# Nanobody contacts with an anti-sigma factor antagonist

The target was an anti-sigma factor antagonist from a Rhodospirillaceae bacterium.

Target sequence: MEMNLEEVGSISRFILNGKLDAKGAEQIELRFTAAVSGRTKVAIDLAAVDYISSIGIRILVVAGKTVARRGGKLVMFSASETVAKILMAAGVTDFLPLLEDWAAASQSFA

Starting nanobody, numbered sequentially along the chain: QVQLQESGGGLVQPGGSLRLSCAASGFDSSLFYMGWFRQAPGKEREFVAASLSLLDRTNYADSVKGRFTISTDNAKNTVYLQMNSLNSGDTAVYYCAALNIFNRRVYNPADYEYWGQGTQVTVSS

Folding the sequences together gives this model.
Amino acid sequence: MEMNLEEVGSISRFILNGKLDAKGAEQIELRFTAAVSGRTKVAIDLAAVDYISSIGIRILVVAGKTVARRGGKLVMFSASETVAKILMAAGVTDFLPLLEDWAAASQSFA
Amino acid sequence: QVQLQESGGGLVQPGGSLRLSCAASGFDSSLFYMGWFRQAPGKEREFVAASLSLLDRTNYADSVKGRFTISTDNAKNTVYLQMNSLNSGDTAVYYCAALNIFNRRVYNPADYEYWGQGTQVTVSS
Repeated sequence: MEMNLEEVGSISRFILNGKLDAKGAEQIELRFTAAVSGRTKVAIDLAAVDYISSIGIRILVVAGKTVARRGGKLVMFSASETVAKILMAAGVTDFLPLLEDWAAASQSFA
Repeated sequence: QVQLQESGGGLVQPGGSLRLSCAASGFDSSLFYMGWFRQAPGKEREFVAASLSLLDRTNYADSVKGRFTISTDNAKNTVYLQMNSLNSGDTAVYYCAALNIFNRRVYNPADYEYWGQGTQVTVSS
């Protein structure tokens, strides 16, 4: 699991690559959590994410709560069909928006 | 090894209160719907309440809404059931159970993968 951060205007785009499972979460969690801290417009790019486990879901939900406590918003976008089904099955999409693409994600902060 | 251990059952008069506890070990309870079920003699096991603390979700059976409150202490990996305004219809063995976050059928005991041993609650004058 790899993570890259891109600042696009006022939006922080987190680009995740690989499997966000127990091992993938261990590889990025400290850096991801630290980078999310202090940001209010967070977009998680899931285009290159092959799989997400319940541990990966926890990382995203906790980050969403951290951003929300500052009055901000965390959204997800560009999930594969497999990852989208996993997120919907767990009910995460009722809590964190899952949007079609970057255009939708960036517009959600307007 | 996964373990659920209930406590706090006992004998109480009508209108009284009890607080049940369920200590979980061997798994992170915040990633599960933590549920309470009850079974009276001669009846099927019925849903009482469930909580998924990760997503701040709670569900109650209609018969207990307003009287019972489910809560969690994630630091202790423990779920609680505060039972107020108890009546004779609440007499049962109460079971703690865990349902995977990916299964949203919280009312169905058959879907729960982990179970405690149960604690007796008896409401009598």

All structures and binding effects described here were predicted by computation, and none was measured.

## The CDR2 and CDR3 loops

Under the binder mutations Ser53 to Phe and Leu54 to Arg, the predicted interface became much weaker than in the starting design, the first baseline. In CDR2, Ser53 had only grazed target Lys65, while Leu54 lay against target Arg58 and Val61 and hydrogen-bonded through its backbone to Lys65. The variant had no reliable pose. Added bulk, or a positive charge beside those basic residues, may have been responsible.

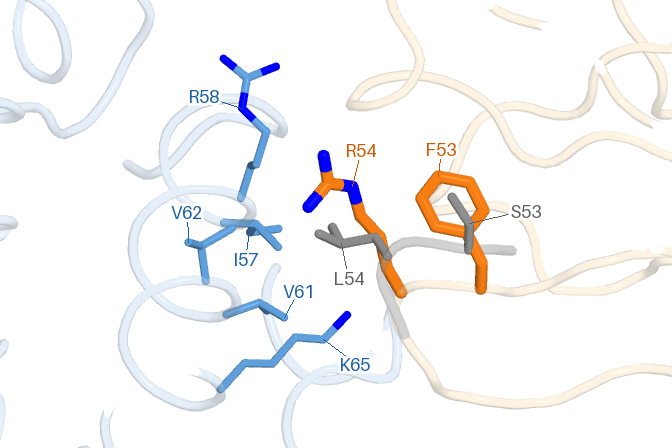
Binder Ser53 to Phe and Leu54 to Arg, overlaid on the baseline pose near target Arg58, Val61 and Lys65, with old side chains gray, new ones orange and target residues blue. Dashes in these pictures mark polar contacts in a single prediction; the text follows the consensus of the predictions, so the two can differ.

Applied to the baseline, Ile101 to Arg with Arg104 to Tyr strongly disfavored binding in the prediction. In CDR3, Ile101 had rested on target Ala90, and Arg104 had formed a salt bridge with target Asp94. The variant could not be placed with confidence. Charge at a nonpolar contact and loss of an ion pair were both possible causes.

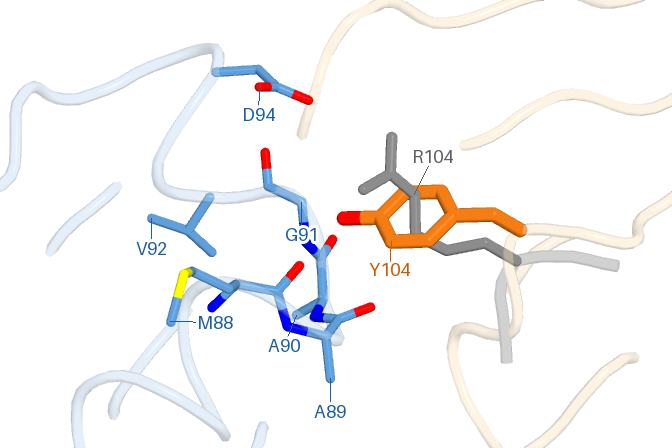
Binder Arg104 to Tyr, overlaid on the baseline pose near target Ala89, Ala90 and Asp94.

Asn108 to Asp and Asp111 to Ala, within the binder's CDR3, had an essentially neutral influence on predicted binding. Neither position held a steady contact before or after. The salt bridge from binder Arg104 to target Asp94 disappeared, suggesting that it was dispensable. The baseline was kept.

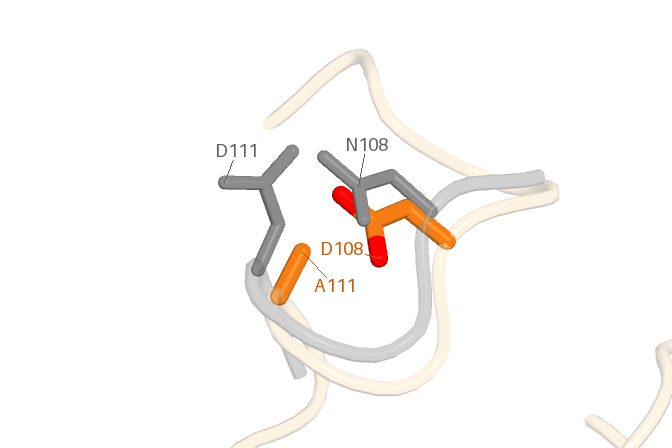
Binder Asn108 to Asp and Asp111 to Ala, with no target residue close enough to draw.

## CDR1 and the target's basic residues

Once Leu31 to Arg and Arg104 to Ala were introduced, the nanobody became a much weaker binder in the model. Leu31 had packed against target Ser54 and Arg58, and no dependable pose remained. Alanine could not pair with target Asp94, but that bridge had already looked expendable. Suspicion therefore fell on placing an arginine beside target Arg58, although the mutations were not tested separately.

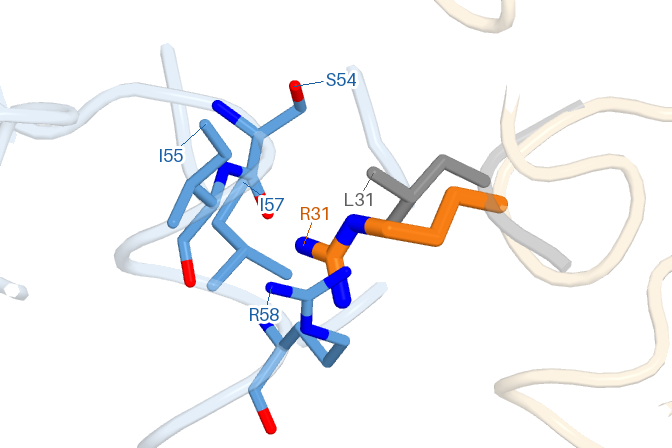
Binder Leu31 to Arg, overlaid on the baseline pose near target Ser54, Ile55 and Arg58.

When Asp56 to Ile was applied, predicted contact with the target weakened sharply. Binder Asp56 had formed a salt bridge with target Lys65, which the isoleucine only brushed. A hydrocarbon side chain cannot offset a lysine's charge, so this single mutation suggested that the ion pair mattered.

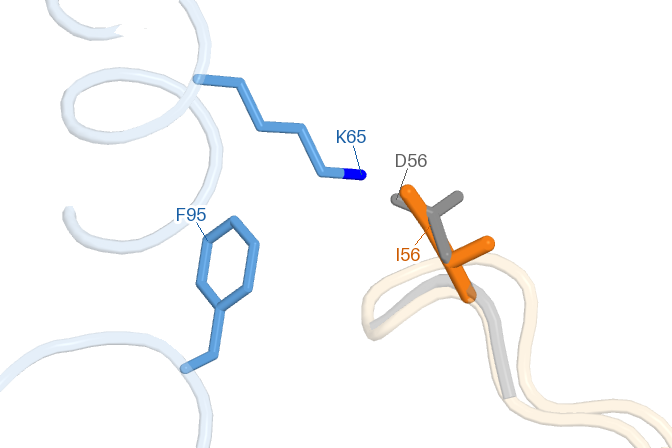
Binder Asp56 to Ile beside target Lys65 and Phe95.

Under Phe32 to Tyr and Tyr107 to Arg, the modelled interface was neither appreciably stronger nor weaker. Neither binder position engaged the target steadily in either form, which probably explained the tolerance. Binder Leu31 gained contact with target Ile55, but the variant was not carried forward.

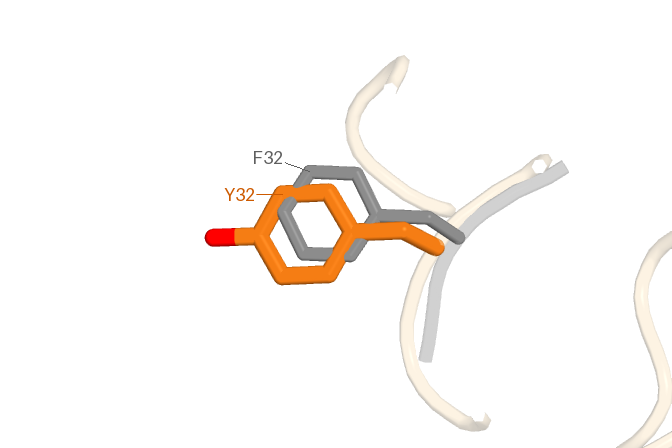
Binder Phe32 to Tyr, with no target residue within drawing range.

## The nonpolar contacts

Applied to the baseline, Phe102 to Trp was predicted to disfavor binding heavily. Binder Phe102 had nestled among target Ser54, Ile57, Ile86 and Ala90, a largely nonpolar patch suited to a phenyl ring. With tryptophan, the pose became uncertain. Since the side chain was still aromatic, the likely difficulty was the size or shape of the indole.

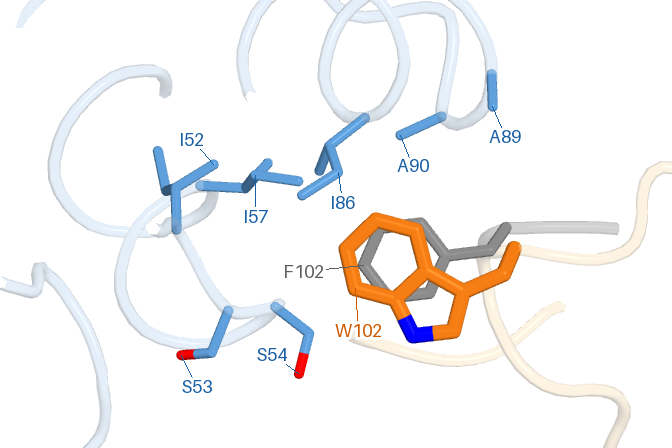
Binder Phe102 to Trp among target Ser54, Ile57, Ile86 and Ala90.

Leu31 to Lys and Leu54 to Ile, within the binding region, greatly disfavored computed binding. Both leucines had leaned on target Arg58, whose long aliphatic stem offers a surface for packing, and the variant had no trustworthy pose. Lysine brought like charge to that arginine, while isoleucine moved the side-chain branch closer to the backbone. Either could have disturbed the fit.

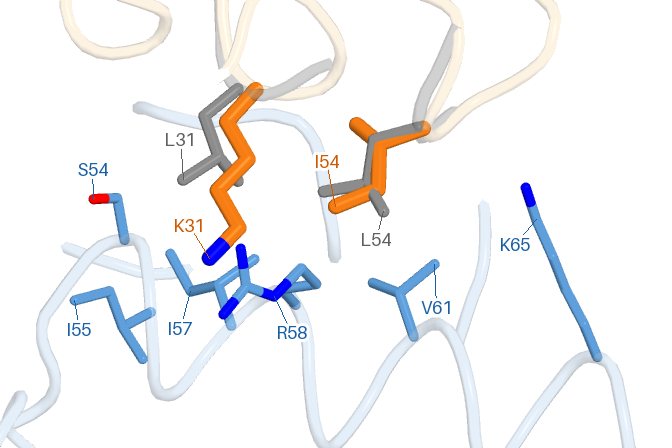
Binder Leu31 to Lys and Leu54 to Ile, overlaid on the baseline pose near target Ser54, Arg58 and Val61.

Once Phe102 to Trp and Arg104 to Tyr were introduced together, the design was expected to bind far more weakly. No credible pose replaced the original, in which Phe102 met target Ile57 and Ile86 and Arg104 paired with target Asp94. Tryptophan alone had caused a large loss, so this variant said little about the tyrosine except that it offered no rescue.

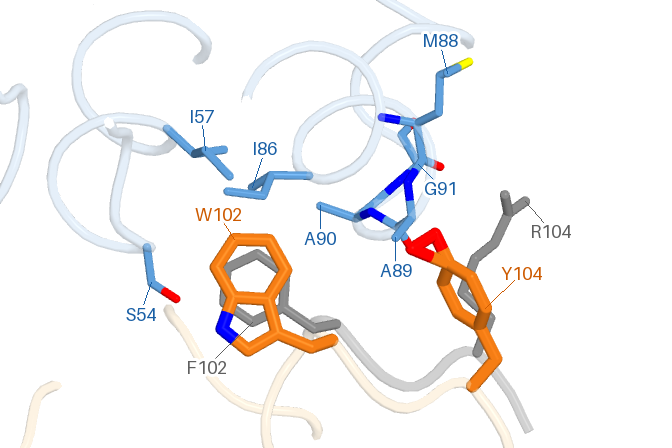
Binder Phe102 to Trp and Arg104 to Tyr near target Ile57, Ile86, Ala89 and Ala90.

When Leu54 to Phe and Ile101 to Thr were applied, modelled contact with the target weakened greatly, and the binder's placement became unreliable. A rigid ring may have fitted poorly where leucine met target Arg58 and Val61. Threonine also offered target Ala90 less nonpolar surface than isoleucine had. Their contributions could not be separated.

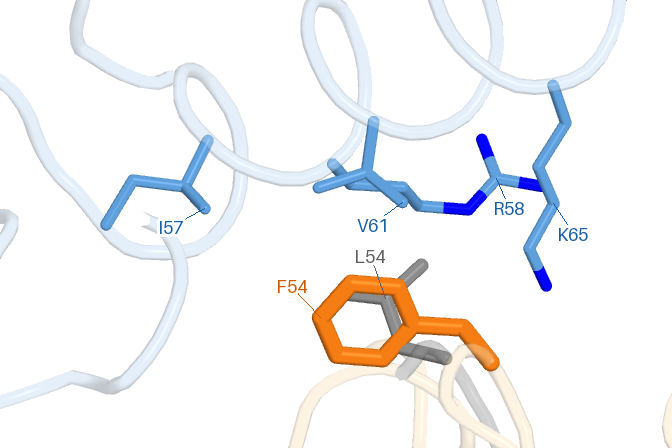
Binder Leu54 to Phe near target Ile57, Arg58, Val61 and Lys65.

Under Ile101 to Met alone, the predicted interface became stronger, and this variant became the baseline. Isoleucine had touched target Ala90, whereas methionine packed against target Ser54. Binder Leu31 also reached target Ile55, and binder Arg57 gained a hydrogen bond to the backbone of target Ala90. The flexible, unbranched methionine may have let the surrounding loops settle more closely.

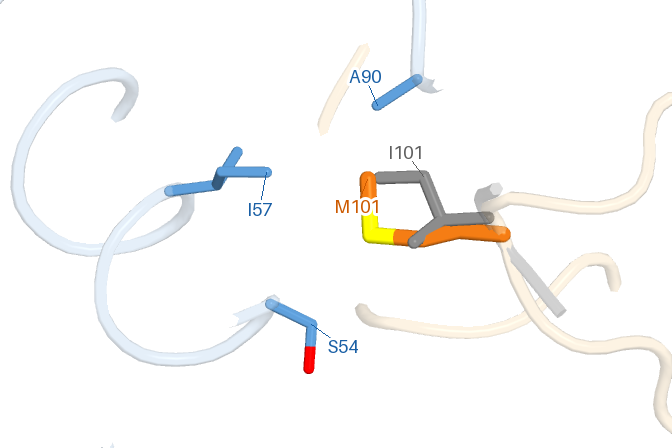
Binder Ile101 to Met near target Ser54, Ile57 and Ala90.

Applied to this baseline, Leu31 to Met with Phe102 to Ala markedly disfavored predicted binding. Met31 retained target Ser54 and Arg58 but lost Ile55. Ala102 only skimmed target Ala89 and Ala90, vacating the patch the ring had covered. Binder Met101 also left target Ser54, and binder Arg57 lost its bond to Ala90. Removing the ring was the likelier cause, though it was not isolated.

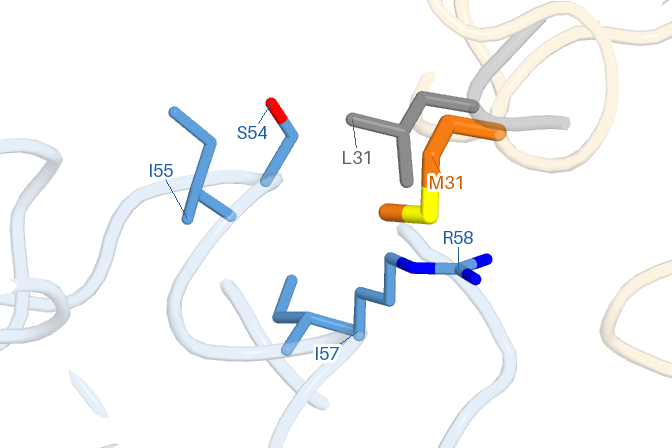
Binder Leu31 to Met near target Ser54, Ile55, Ile57 and Arg58.

## Around target Arg58

Asp28 to Glu and Ser30 to Asp, within the binder's CDR1, favored binding in the prediction, and both entered the baseline. Glu28 preserved the salt bridge to target Arg58, and Asp30 formed one where serine had made no steady contact. Binder Arg57 also packed against target Gly91. An arginine's guanidinium group can engage several carboxylates, making Asp30 a plausible source of the gain.

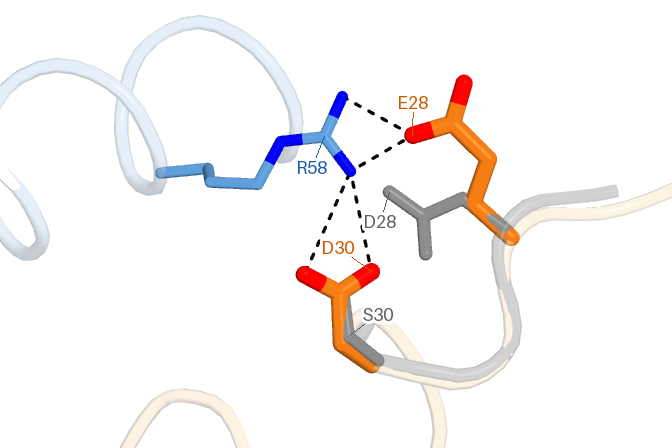
Binder Asp28 to Glu and Ser30 to Asp beside target Arg58.

Once Glu28 to Asp and Asp111 to Glu were introduced, the nanobody became a tighter binder in the model, and both were carried forward. The restored Asp28 kept the salt bridge and also packed against target Arg58, so the shorter acid may have sat more snugly. Position 111 still made no steady contact, and any contribution from it was unexplained.

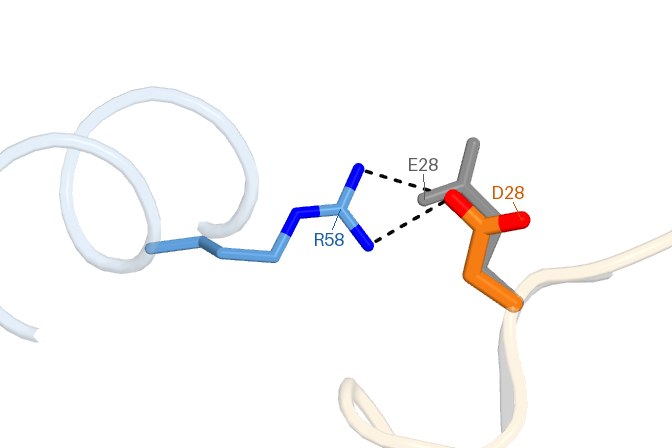
Binder Glu28 to Asp beside target Arg58.

When Leu31 to His and Leu54 to Ile were applied, computed contact with the target weakened substantially. His31 lost target Ile55. Ile54 kept the backbone hydrogen bond to target Lys65 but no longer packed against Arg58 or Val61. Elsewhere, binder Asp28 lost its salt bridge, binder Leu55 left target Val61, and binder Arg57 lost its bond to target Gly91. New packing of Asp30 on target Arg58 and Phe102 on target Ser53 did not compensate. The leucines' shape seemed to support neighboring contacts as well.

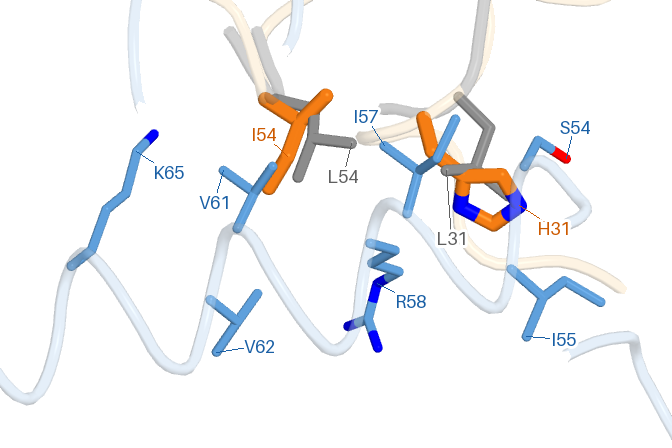
Binder Leu31 to His and Leu54 to Ile near target Ile55, Arg58, Val61 and Lys65.

## Near target Ala89 and Ala90

Under Arg104 to Gln and Tyr107 to Arg, predicted interface strength stayed about the same, and the baseline stood. By this stage, binder Arg104 hydrogen-bonded to the backbone of target Ala89 instead of pairing with Asp94. Glutamine made the same bond, suggesting that a neutral donor sufficed. Position 107 again had no steady contact.

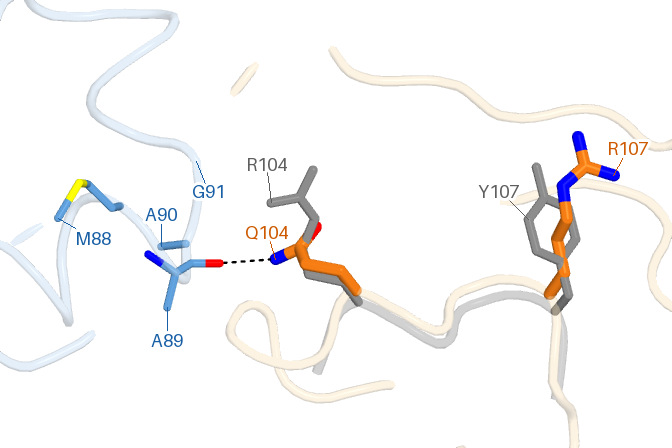
Binder Arg104 to Gln and Tyr107 to Arg, shown with target Met88, Ala89, Ala90 and Gly91.

Applied to the baseline, Leu31 to Val with Met101 to Leu disfavored modelled binding, so neither was kept. The shorter Val31 touched only target Arg58, losing Ser54 and Ile55. Leu101 retained target Ser54 and added Ala90. The contacts pointed to valine's reduced reach, although a cost from Leu101 could not be excluded.

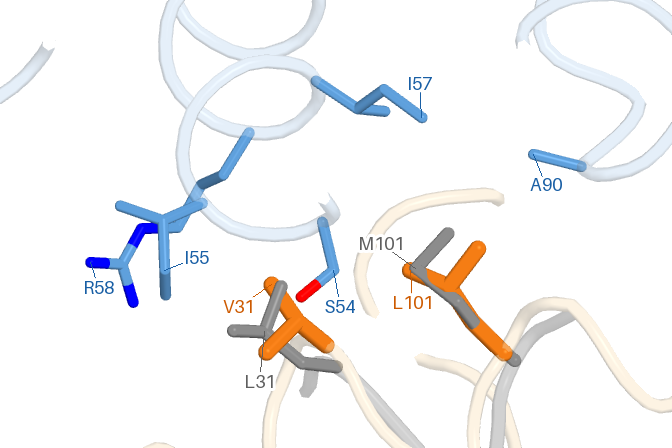
Binder Leu31 to Val and Met101 to Leu near target Ser54, Ile55, Arg58 and Ala90.

## What the target wants from a binder

The best design differed from the start by Ser30 to Asp, Ile101 to Met and Asp111 to Glu. It was predicted to bind far better, with a confidently modelled interface.

Final sequence: QVQLQESGGGLVQPGGSLRLSCAASGFDSDLFYMGWFRQAPGKEREFVAASLSLLDRTNYADSVKGRFTISTDNAKNTVYLQMNSLNSGDTAVYYCAALNMFNRRVYNPAEYEYWGQGTQVTVSS

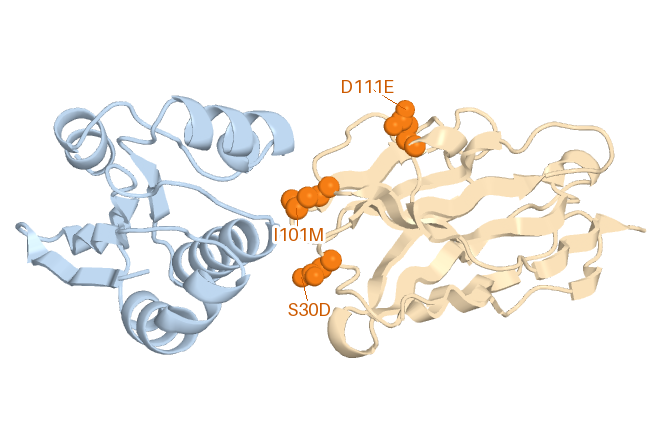
The final complex, with the target pale blue, the binder pale orange and side chains that differ from the start as orange spheres.

The predictions favored acidic side chains opposite the target's basic residues: binder Asp28 and Asp30 at Arg58, and binder Asp56 at Lys65. They also favored closely fitted nonpolar side chains. Binder Phe102 covered target Ser54, Ile57, Ile86 and Ala90, and methionine outperformed isoleucine at position 101. Binder Leu31 and Leu54 flanked target Arg58, and every variant replacing either fared worse, though always with another mutation present.

Binder Leu55, against target Val61 and Phe95, and binder Arg57, bonded to the backbone of target Ala90 and Gly91, also carried contacts but were never varied. Position 104 appeared to accept either arginine or glutamine as a hydrogen-bond donor, while positions 32, 107, 108 and 111 made no steady contact and tolerated the changes tried.

The predictions argued most directly against enlarging Phe102 to tryptophan or making Asp56 nonpolar. Paired mutations also cautioned against shrinking Phe102, reshaping Leu31 or Leu54, and bringing positive charge near target Arg58.